Interviewer: What is the target?

Designer: It is an SCP domain-containing protein from a cartilaginous fish, and the binder is a nanobody. Every structure and change in binding discussed here is a prediction, not a measurement.

Interviewer: The target sequence is: MAVLKSLQTKLTESSTKAHNSYRKIHQAPPLTYNKEITKECQEWANYLAPAGKMEHSTTKNGENIWYKWATDLGEVFGKEAVDAWYNEIKDYNFNEPGFKSETGHFTQLVWKSTTEMGIAYAVHENVAIAVAQYSPAGNITNPSFFEENVLPPATSNTGLIAYW

The starting nanobody is: QVQLQESGGGLVQAGGSLRLSCAASGTDDKSFFDGWYRQAPGKQREWVAGILYDGPTHYADFVKGRFTISRDNAKNTVFLQMNSLKPEDTAVYYCNRQNLKSDPDSDPWGKGTQVTVSS

Here is the predicted structure of the unmutated complex.
């Protein structure tokens, strides 16, 4: 079943805010929310949830997918999916920039040149799915792209990380 | 599964122009970065230009203003317009389609097309 429209608005707002908080830490401009991208995300999420699958669509956009299964699914909050994608930073080596499947959600999330996003959720029985899409797509592996688009967290001369 | 075929190479005098084409088939996925690369004898393959499905273009520094990448999505074809050609542009030119959602090691390459620029 699709998520209620009012809940979808709350999830979209919290998810967009979470993206832009993380992007600020990495010196990436805020993403602009796009309704047409979100419609594409919703269509895909609605397919994945009852199918019980994690597979990418044929979108032109970059795409992050989040899956949760629980016997008591509880409330789904938009920040949870975004936090899961961002936490891949623990495996990302800023001294060896590049694509790895373990960090590809993080690098797309903070991709500096990406300007627009959409995100949607679907719930079916014990499964919750989030689909986010990004335009222009990131994770281009040609020379200089990762170095220029996936910046380390901002720091000061005192060694403090300039985020929160 | 995805197949790429280059065409348009040939012999041209310095200062001349050529237009390369790369026709792609075998998928309806659109999240890719199509690129032109070149390899001169005894040199490593180097990236020349790239384009996303919906238009943003990128160029290696050495081609500044001389080459233009474009695409025709109805024909699933990418082009490289090469102007003001120099002898140092002599190379085999390859196209590649980089999947932006998965492992780049499986990305397909074309067979290449020879460009020869005489002085």
């Amino acid at each position: 079943m699709a998520v209620l429209k009012s809940l979808q608005t709350k999830l979209t707002e919290s998810s967009t805010k979470a993206h832009n908080s993380y992007r600020k830490i990495h010196q990436a401009p805020p993403l602009t929310y796009n309704k047409e991208i979100t419609k594409e995300c919703q269509e895909w999420a609605n397919y994945l949830a009852p199918a019980g699958k994690m597979e990418h669509s044929t979108t032109k956009n970059g795409e992050n997918i989040w899956y949760k299964w629980a016997t008591d699914l509880g409330e789904v909050f938009g920040k949870e999916a975004v936090d899961a994608w961002y936490n891949e930073i623990k495996d990302y080596n800023f001294n060896e920039p590049g694509f790895k499947s373990e960090t590809g959600h993080f690098t797309q999330l903070v991709w500096k040149s990406t300007t627009e996003m959409g995100i949607a959720y679907a719930v079916h029985e014990n499964v919750a799915i989030a689909v986010a899409q990004y335009s222009p797509a990131g994770n281009i592996t040609n020379p200089s792209f990762f170095e220029e688009n996936v910046l380390p967290p901002a720091t000061s001369n005192t060694g403090l990380i300039a985020y929160w | 599964q995805v197949q790429l075929q280059e065409s348009g190479g040939g012999l041209v005098q310095a200062g001349g122009s050529l237009r390369l084409s790369c026709a792609a088939s075998g998928t309806d996925d659109k999240s890719f970065f199509d690129g032109w690369y070149r390899q001169a004898p005894g040199k490593q393959r180097e990236w020349v230009a790239g384009i996303l499905y919906d238009g943003p273009t990128h160029y290696a520094d050495f081609v500044k203003g001389r080459f233009t990448i474009s695409r025709d999505n109805a024909k699933n074809t990418v082009f490289l317009q090469m102007n003001s050609l120099k002898p140092e542009d002599t190379a085999v030119y390859y196209c590649n389609r980089q999947n932006l959602k998965s492992d780049p090691d499986s990305d397909p390459w074309g067979k290449g097309t020879q460009v020869t620029v005489s002085s």

Numbering each chain sequentially, where is the site?

Designer: It lies mostly on two stretches of the target, His56 to Glu63 and Pro136 to Phe145, with Phe99 alongside. Both stretches are largely loop.

Interviewer: The opening step is F33N, in CDR1. The binder's Phe33 rests against target Ile140 and Asn142. What happens to affinity?

Designer: Predicted affinity falls sharply, and no reliable pose emerges. A small, polar asparagine probably cannot replace the ring's broad contact with Ile140.

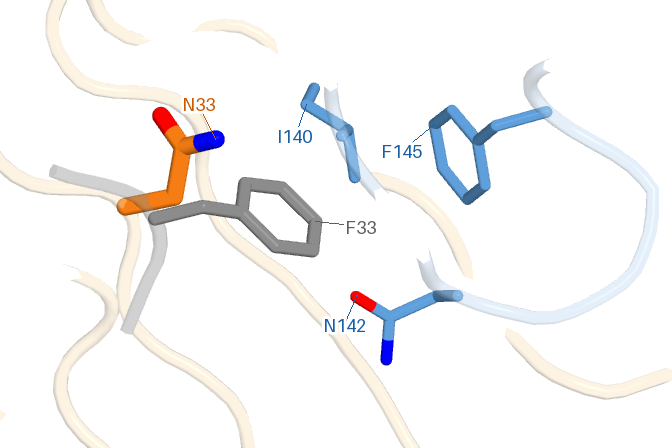
F33N is overlaid on the baseline pose near target Ile140, Asn142 and Phe145, with the old side chain gray, the new one orange and target residues blue. These views use one predicted model apiece and draw its polar contacts as dashes; some don't hold up in repeat predictions, and the text doesn't count them.

Interviewer: In CDR1, Asp29 only grazes target Ser57, Thr58 and Thr59. What do you expect from D29L?

Designer: Binding is likely much impaired, and the binder cannot be placed with confidence. Such faint contacts don't explain the loss, though the aspartate may help shape its own loop.

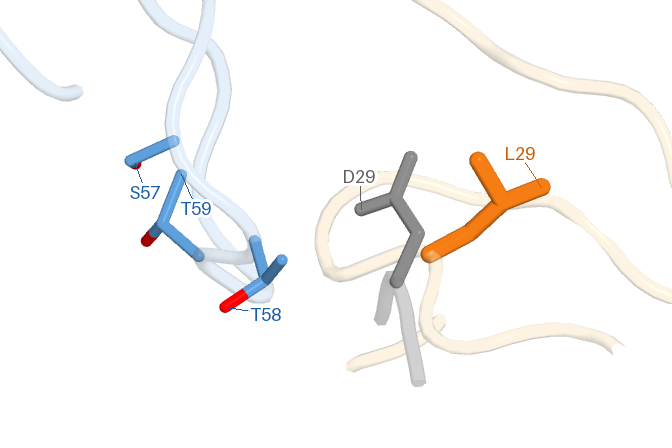
D29L is overlaid on the baseline pose beside target Ser57, Thr58 and Thr59.

Interviewer: F33Y adds a hydroxyl to the ring facing target Ile140 and Asn142. What is the net effect?

Designer: Essentially none is predicted, so Phe33 stays. Tyrosine meets the same residues, which suggests that the ring does the work.

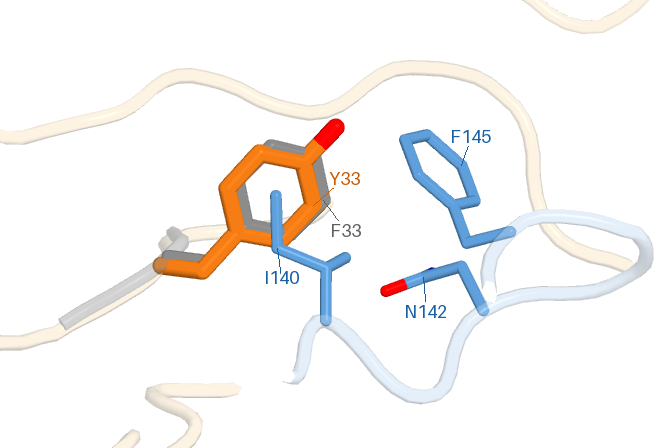
F33Y is shown with target Ile140, Asn142 and Phe145.

Interviewer: In CDR3, Lys101 lies against target His56 and hydrogen-bonds to the backbone of Ser57. How does affinity respond to K101T?

Designer: It falls in the prediction. Threonine keeps the His56 contact but loses the hydrogen bond, probably because it lacks lysine's reach.

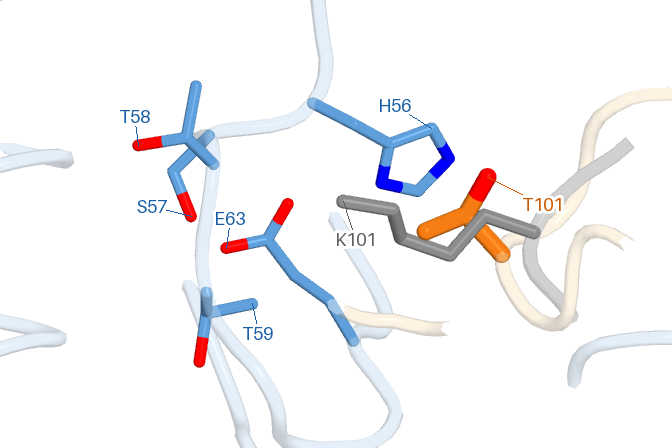
K101T is shown with target His56, Ser57, Thr58, Thr59 and Glu63.

Interviewer: Asp28 in CDR1 just brushes target Thr58. How should D28A compare with the baseline?

Designer: It is likely comparable and isn't carried forward. Alanine brushes Thr58 just as lightly, so this carboxylate seems to contribute little.

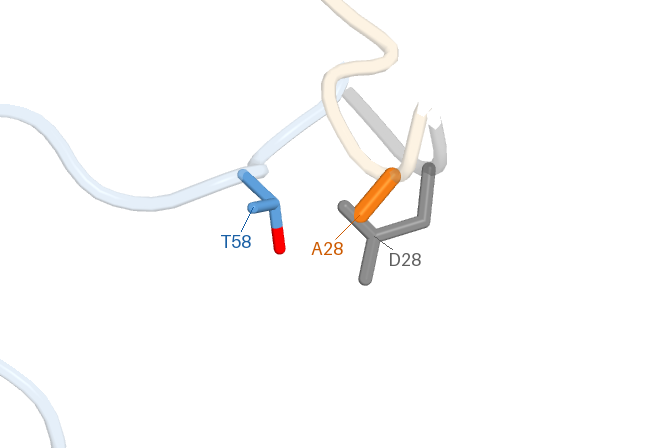
D28A is shown beside target Thr58.

Interviewer: Ser31 in CDR1 makes a backbone-to-backbone hydrogen bond with target Thr59, touches Lys60 and bonds to the backbone of Asn61. What does S31Y do overall?

Designer: It brings a large predicted loss, with no dependable pose. Serine sits close against the target's main chain, where there is probably no room for a ring.

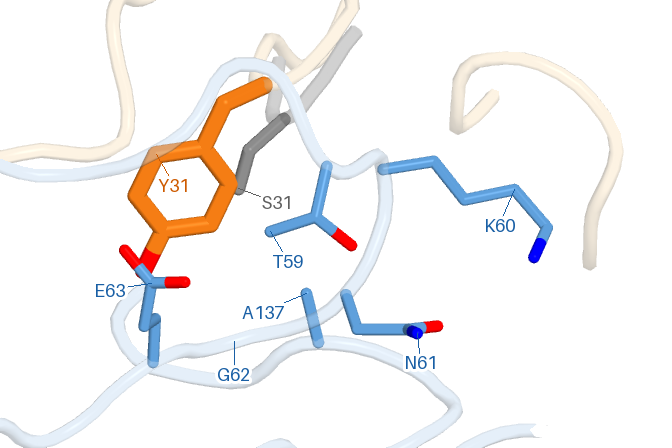
S31Y is shown with target Thr59 through Glu63 and Ala137.

Interviewer: In CDR2, Leu52 makes only glancing contact with target Pro136, Ala137 and Ile140. What happens to affinity with L52Y?

Designer: Predicted affinity rises, and this becomes the baseline. Tyrosine settles against those residues and hydrogen-bonds to the backbone of Ala137. Its longer side chain appears to cover a nonpolar patch that leucine hardly reaches.

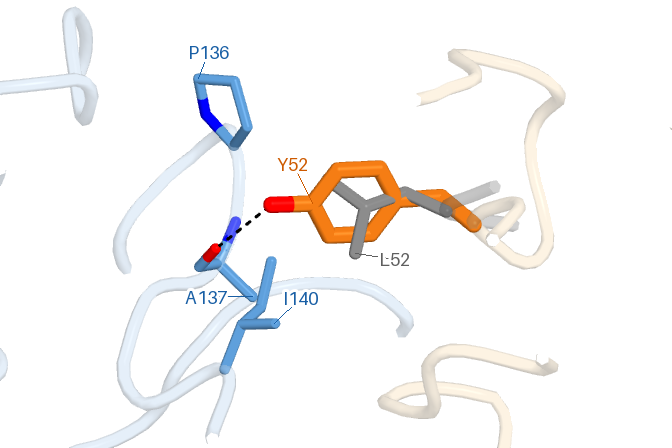
L52Y is shown with target Pro136, Ala137 and Ile140.

Interviewer: His58 in the binder's CDR2 leans on target Phe145. What is the expected outcome of H58V?

Designer: Binding is likely far weaker than the baseline's. Valine still touches Phe145, so the contacts alone don't account for it. A flat ring may suit that aromatic partner better than a short, branched side chain.

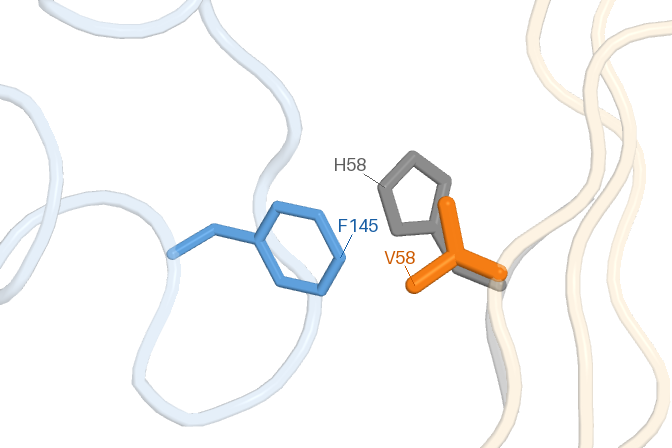
H58V is shown beside target Phe145.

Interviewer: Leu100 in CDR3 now touches target Ala137 and Ile140. Where does L100Y leave binding?

Designer: With a predicted net gain, so Tyr100 joins Tyr52 in the baseline. It keeps those contacts, reaches target Lys60 and hydrogen-bonds to its backbone, plausibly tying the two stretches together.

Other binder residues adjust too. Phe33 gains contact with target Phe145, and Lys101 gains a bond to Ser57. Ser31 lets go of Lys60 and Asn61, and now bonds to the Thr59 backbone through its side chain instead of its main chain.

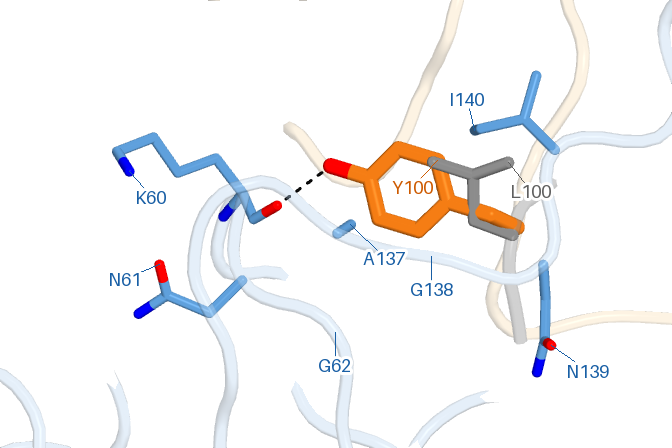
L100Y is shown with target Lys60 through Gly62 and Ala137 through Ile140.

Interviewer: With Ser31 bonded to the target's Thr59 backbone in that way, how does affinity change with S31L?

Designer: It drops steeply in the prediction, and the pose becomes uncertain. Leucine has no hydroxyl for that bond. Together with the tyrosine result, this suggests the position needs something small.

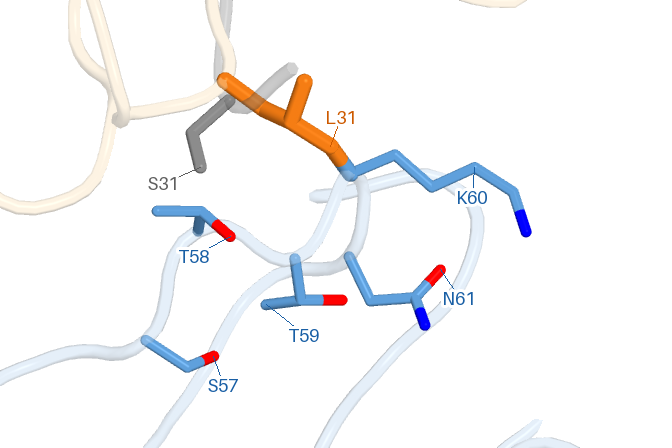
S31L is shown with target Ser57 through Asn61.

Interviewer: Phe33 now contacts target Ile140, Asn142 and Phe145. What is the outlook for F33W?

Designer: Binding is likely impaired. Tryptophan keeps those contacts and adds a hydrogen bond to Asn142, but the binder's Gln98 loses contact with Ile140. The double ring may crowd a space that suits a single one.

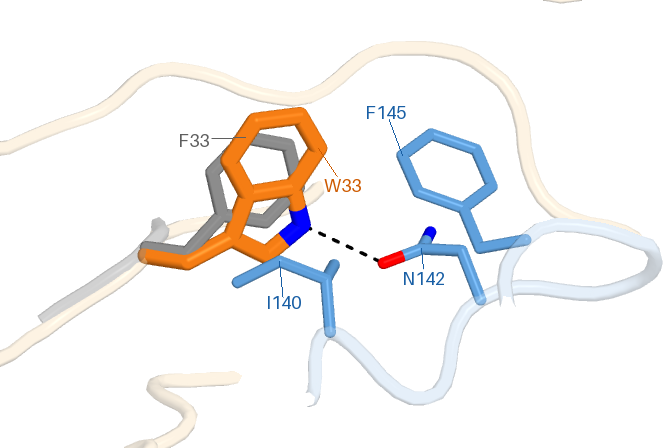
F33W is shown with target Ile140, Asn142 and Phe145.

Interviewer: Lys30 in CDR1 pairs its backbone with that of target Thr58 and lies against Lys60. What is the net effect of K30R?

Designer: No real change is predicted, and lysine stays. Arginine preserves both interactions, while the binder's Tyr52 picks up contact with target Ala137. A main-chain bond probably cares little which of these long side chains is attached.

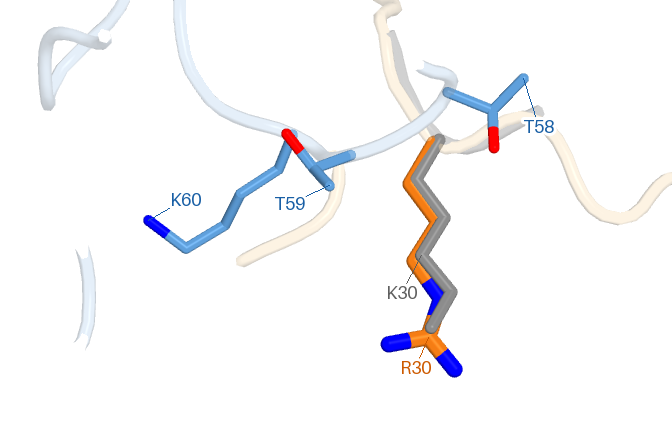
K30R is shown with target Thr58, Thr59 and Lys60.

Interviewer: In this baseline, Lys101 touches target His56, Gly62 and Glu63. It hydrogen-bonds to the backbones of Ser57, Thr59 and Asn61, and to the Ser57 and Thr59 side chains. What does K101R do to affinity?

Designer: Computed affinity falls. Arginine keeps the backbone bonds and forms a salt bridge with Glu63, but loses the side-chain bonds and the Gly62 contact. The binder's Asp29 and Ser31 also lose their hold on target Thr58 and Thr59, respectively. Lysine's compact tip seems to fit this polar niche better than a broad guanidinium group.

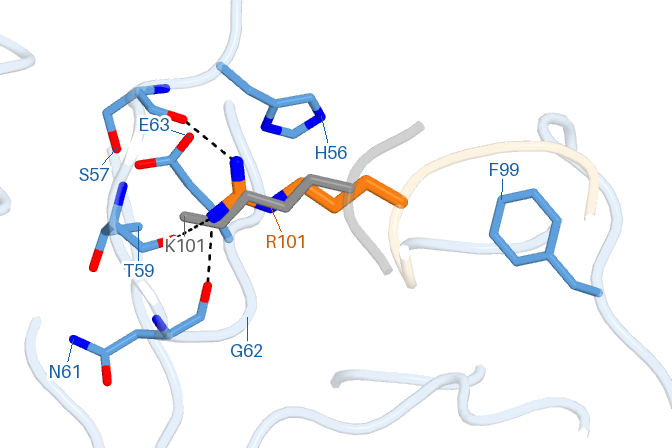
K101R is shown with target His56, Ser57, Thr59, Asn61, Gly62 and Glu63.

Interviewer: Tyr100 touches target Lys60, Ala137 and Ile140, and bonds to the Lys60 backbone. How is Y100W expected to fare?

Designer: It is likely worse than the baseline. Tryptophan spreads onto target Asn61, Gly62 and Asn139, and its hydrogen bond goes to the Asn61 backbone instead. The binder's Ser31 regains its main-chain bond, but Lys101 loses its bonds to target Thr59 and the Ser57 side chain. The extra bulk may cost more next door than it earns.

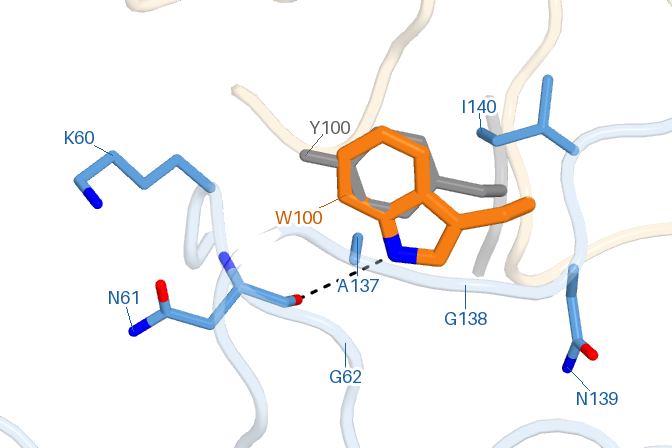
Y100W is shown with target Lys60 through Gly62 and Ala137 through Ile140.

Interviewer: Asp54 in CDR2 sits against target Lys60 and forms a salt bridge with it. What comes of D54T?

Designer: A net loss in predicted binding. Threonine still touches Lys60 but is neutral, and the missing salt bridge is the likely cause.

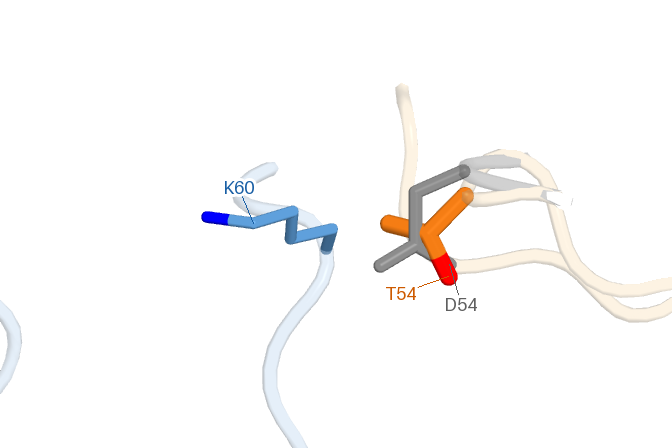
D54T is shown beside target Lys60.

Interviewer: Tyr52 lies on target Pro136 and Ile140 and bonds to the Ala137 backbone. What happens to affinity with Y52H?

Designer: Modelled affinity falls a long way. Histidine keeps only the Ile140 contact, and is probably too short to span the patch. The binder's Tyr53 gains contact with target Lys60, but Lys101 sheds the same bonds as with Trp100.

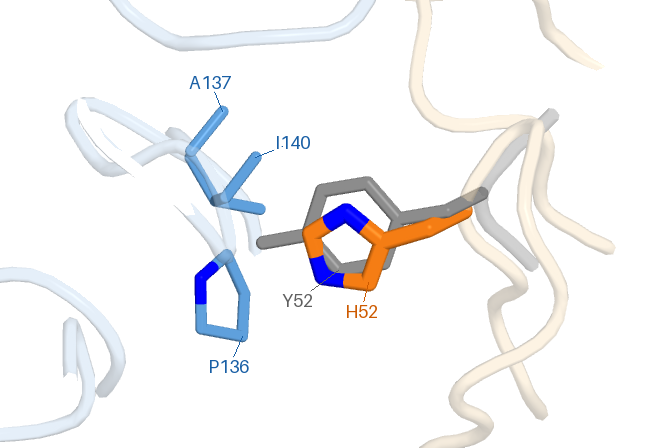
Y52H is shown with target Pro136, Ala137 and Ile140.

Interviewer: D54W puts a large ring in place of the aspartate paired with target Lys60. What do you expect?

Designer: Binding is likely impaired. Tryptophan touches Lys60 without a salt bridge, while the binder's Phe33 and Gln98 lose contact with target Phe145 and Thr141, respectively. With both neutral replacements faring worse, charge seems to be what matters.

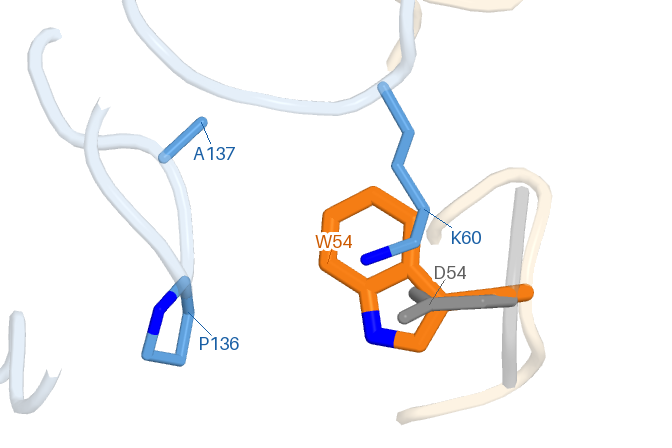
D54W is shown with target Lys60, Pro136 and Ala137.

Interviewer: Which design is best overall?

Designer: The one carrying L52Y+L100Y. Its predicted binding is far better than the starting nanobody's, and its interface is modelled with confidence. Its sequence is: QVQLQESGGGLVQAGGSLRLSCAASGTDDKSFFDGWYRQAPGKQREWVAGIYYDGPTHYADFVKGRFTISRDNAKNTVFLQMNSLKPEDTAVYYCNRQNYKSDPDSDPWGKGTQVTVSS

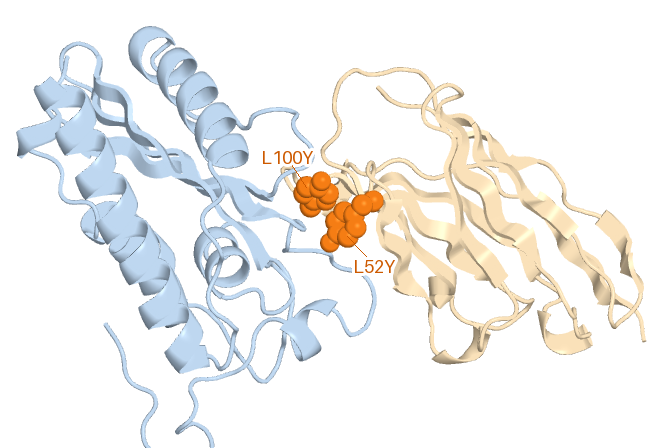
The final complex is shown with the target pale blue, the binder pale orange and the side chains that differ from the start as orange spheres.

Interviewer: So what does this target want from a binder?

Designer: The predictions favor rings of the proper size against its Pro136 to Phe145 stretch. That means tyrosine at binder positions 52 and 100, each combining nonpolar contact with a bond to the target's backbone, phenylalanine or tyrosine at 33, and histidine rather than valine at 58. The binder's Tyr37, Trp47 and Gln98 also meet this stretch, though no mutation tests them.

The target's His56 to Glu63 stretch calls for precise polar partners. The predictions favor a small serine at binder position 31, lysine at 101, aspartate at 29, and a negative charge at 54 to meet target Lys60. Binder position 28 tolerates alanine, and 30 tolerates arginine.

They argue against bulk at 31, tryptophan at 33 or 100, shorter side chains at 33, 52 or 101, and a neutral residue at 54. An added hydrogen bond or salt bridge can still accompany weaker predicted binding when neighboring contacts are lost.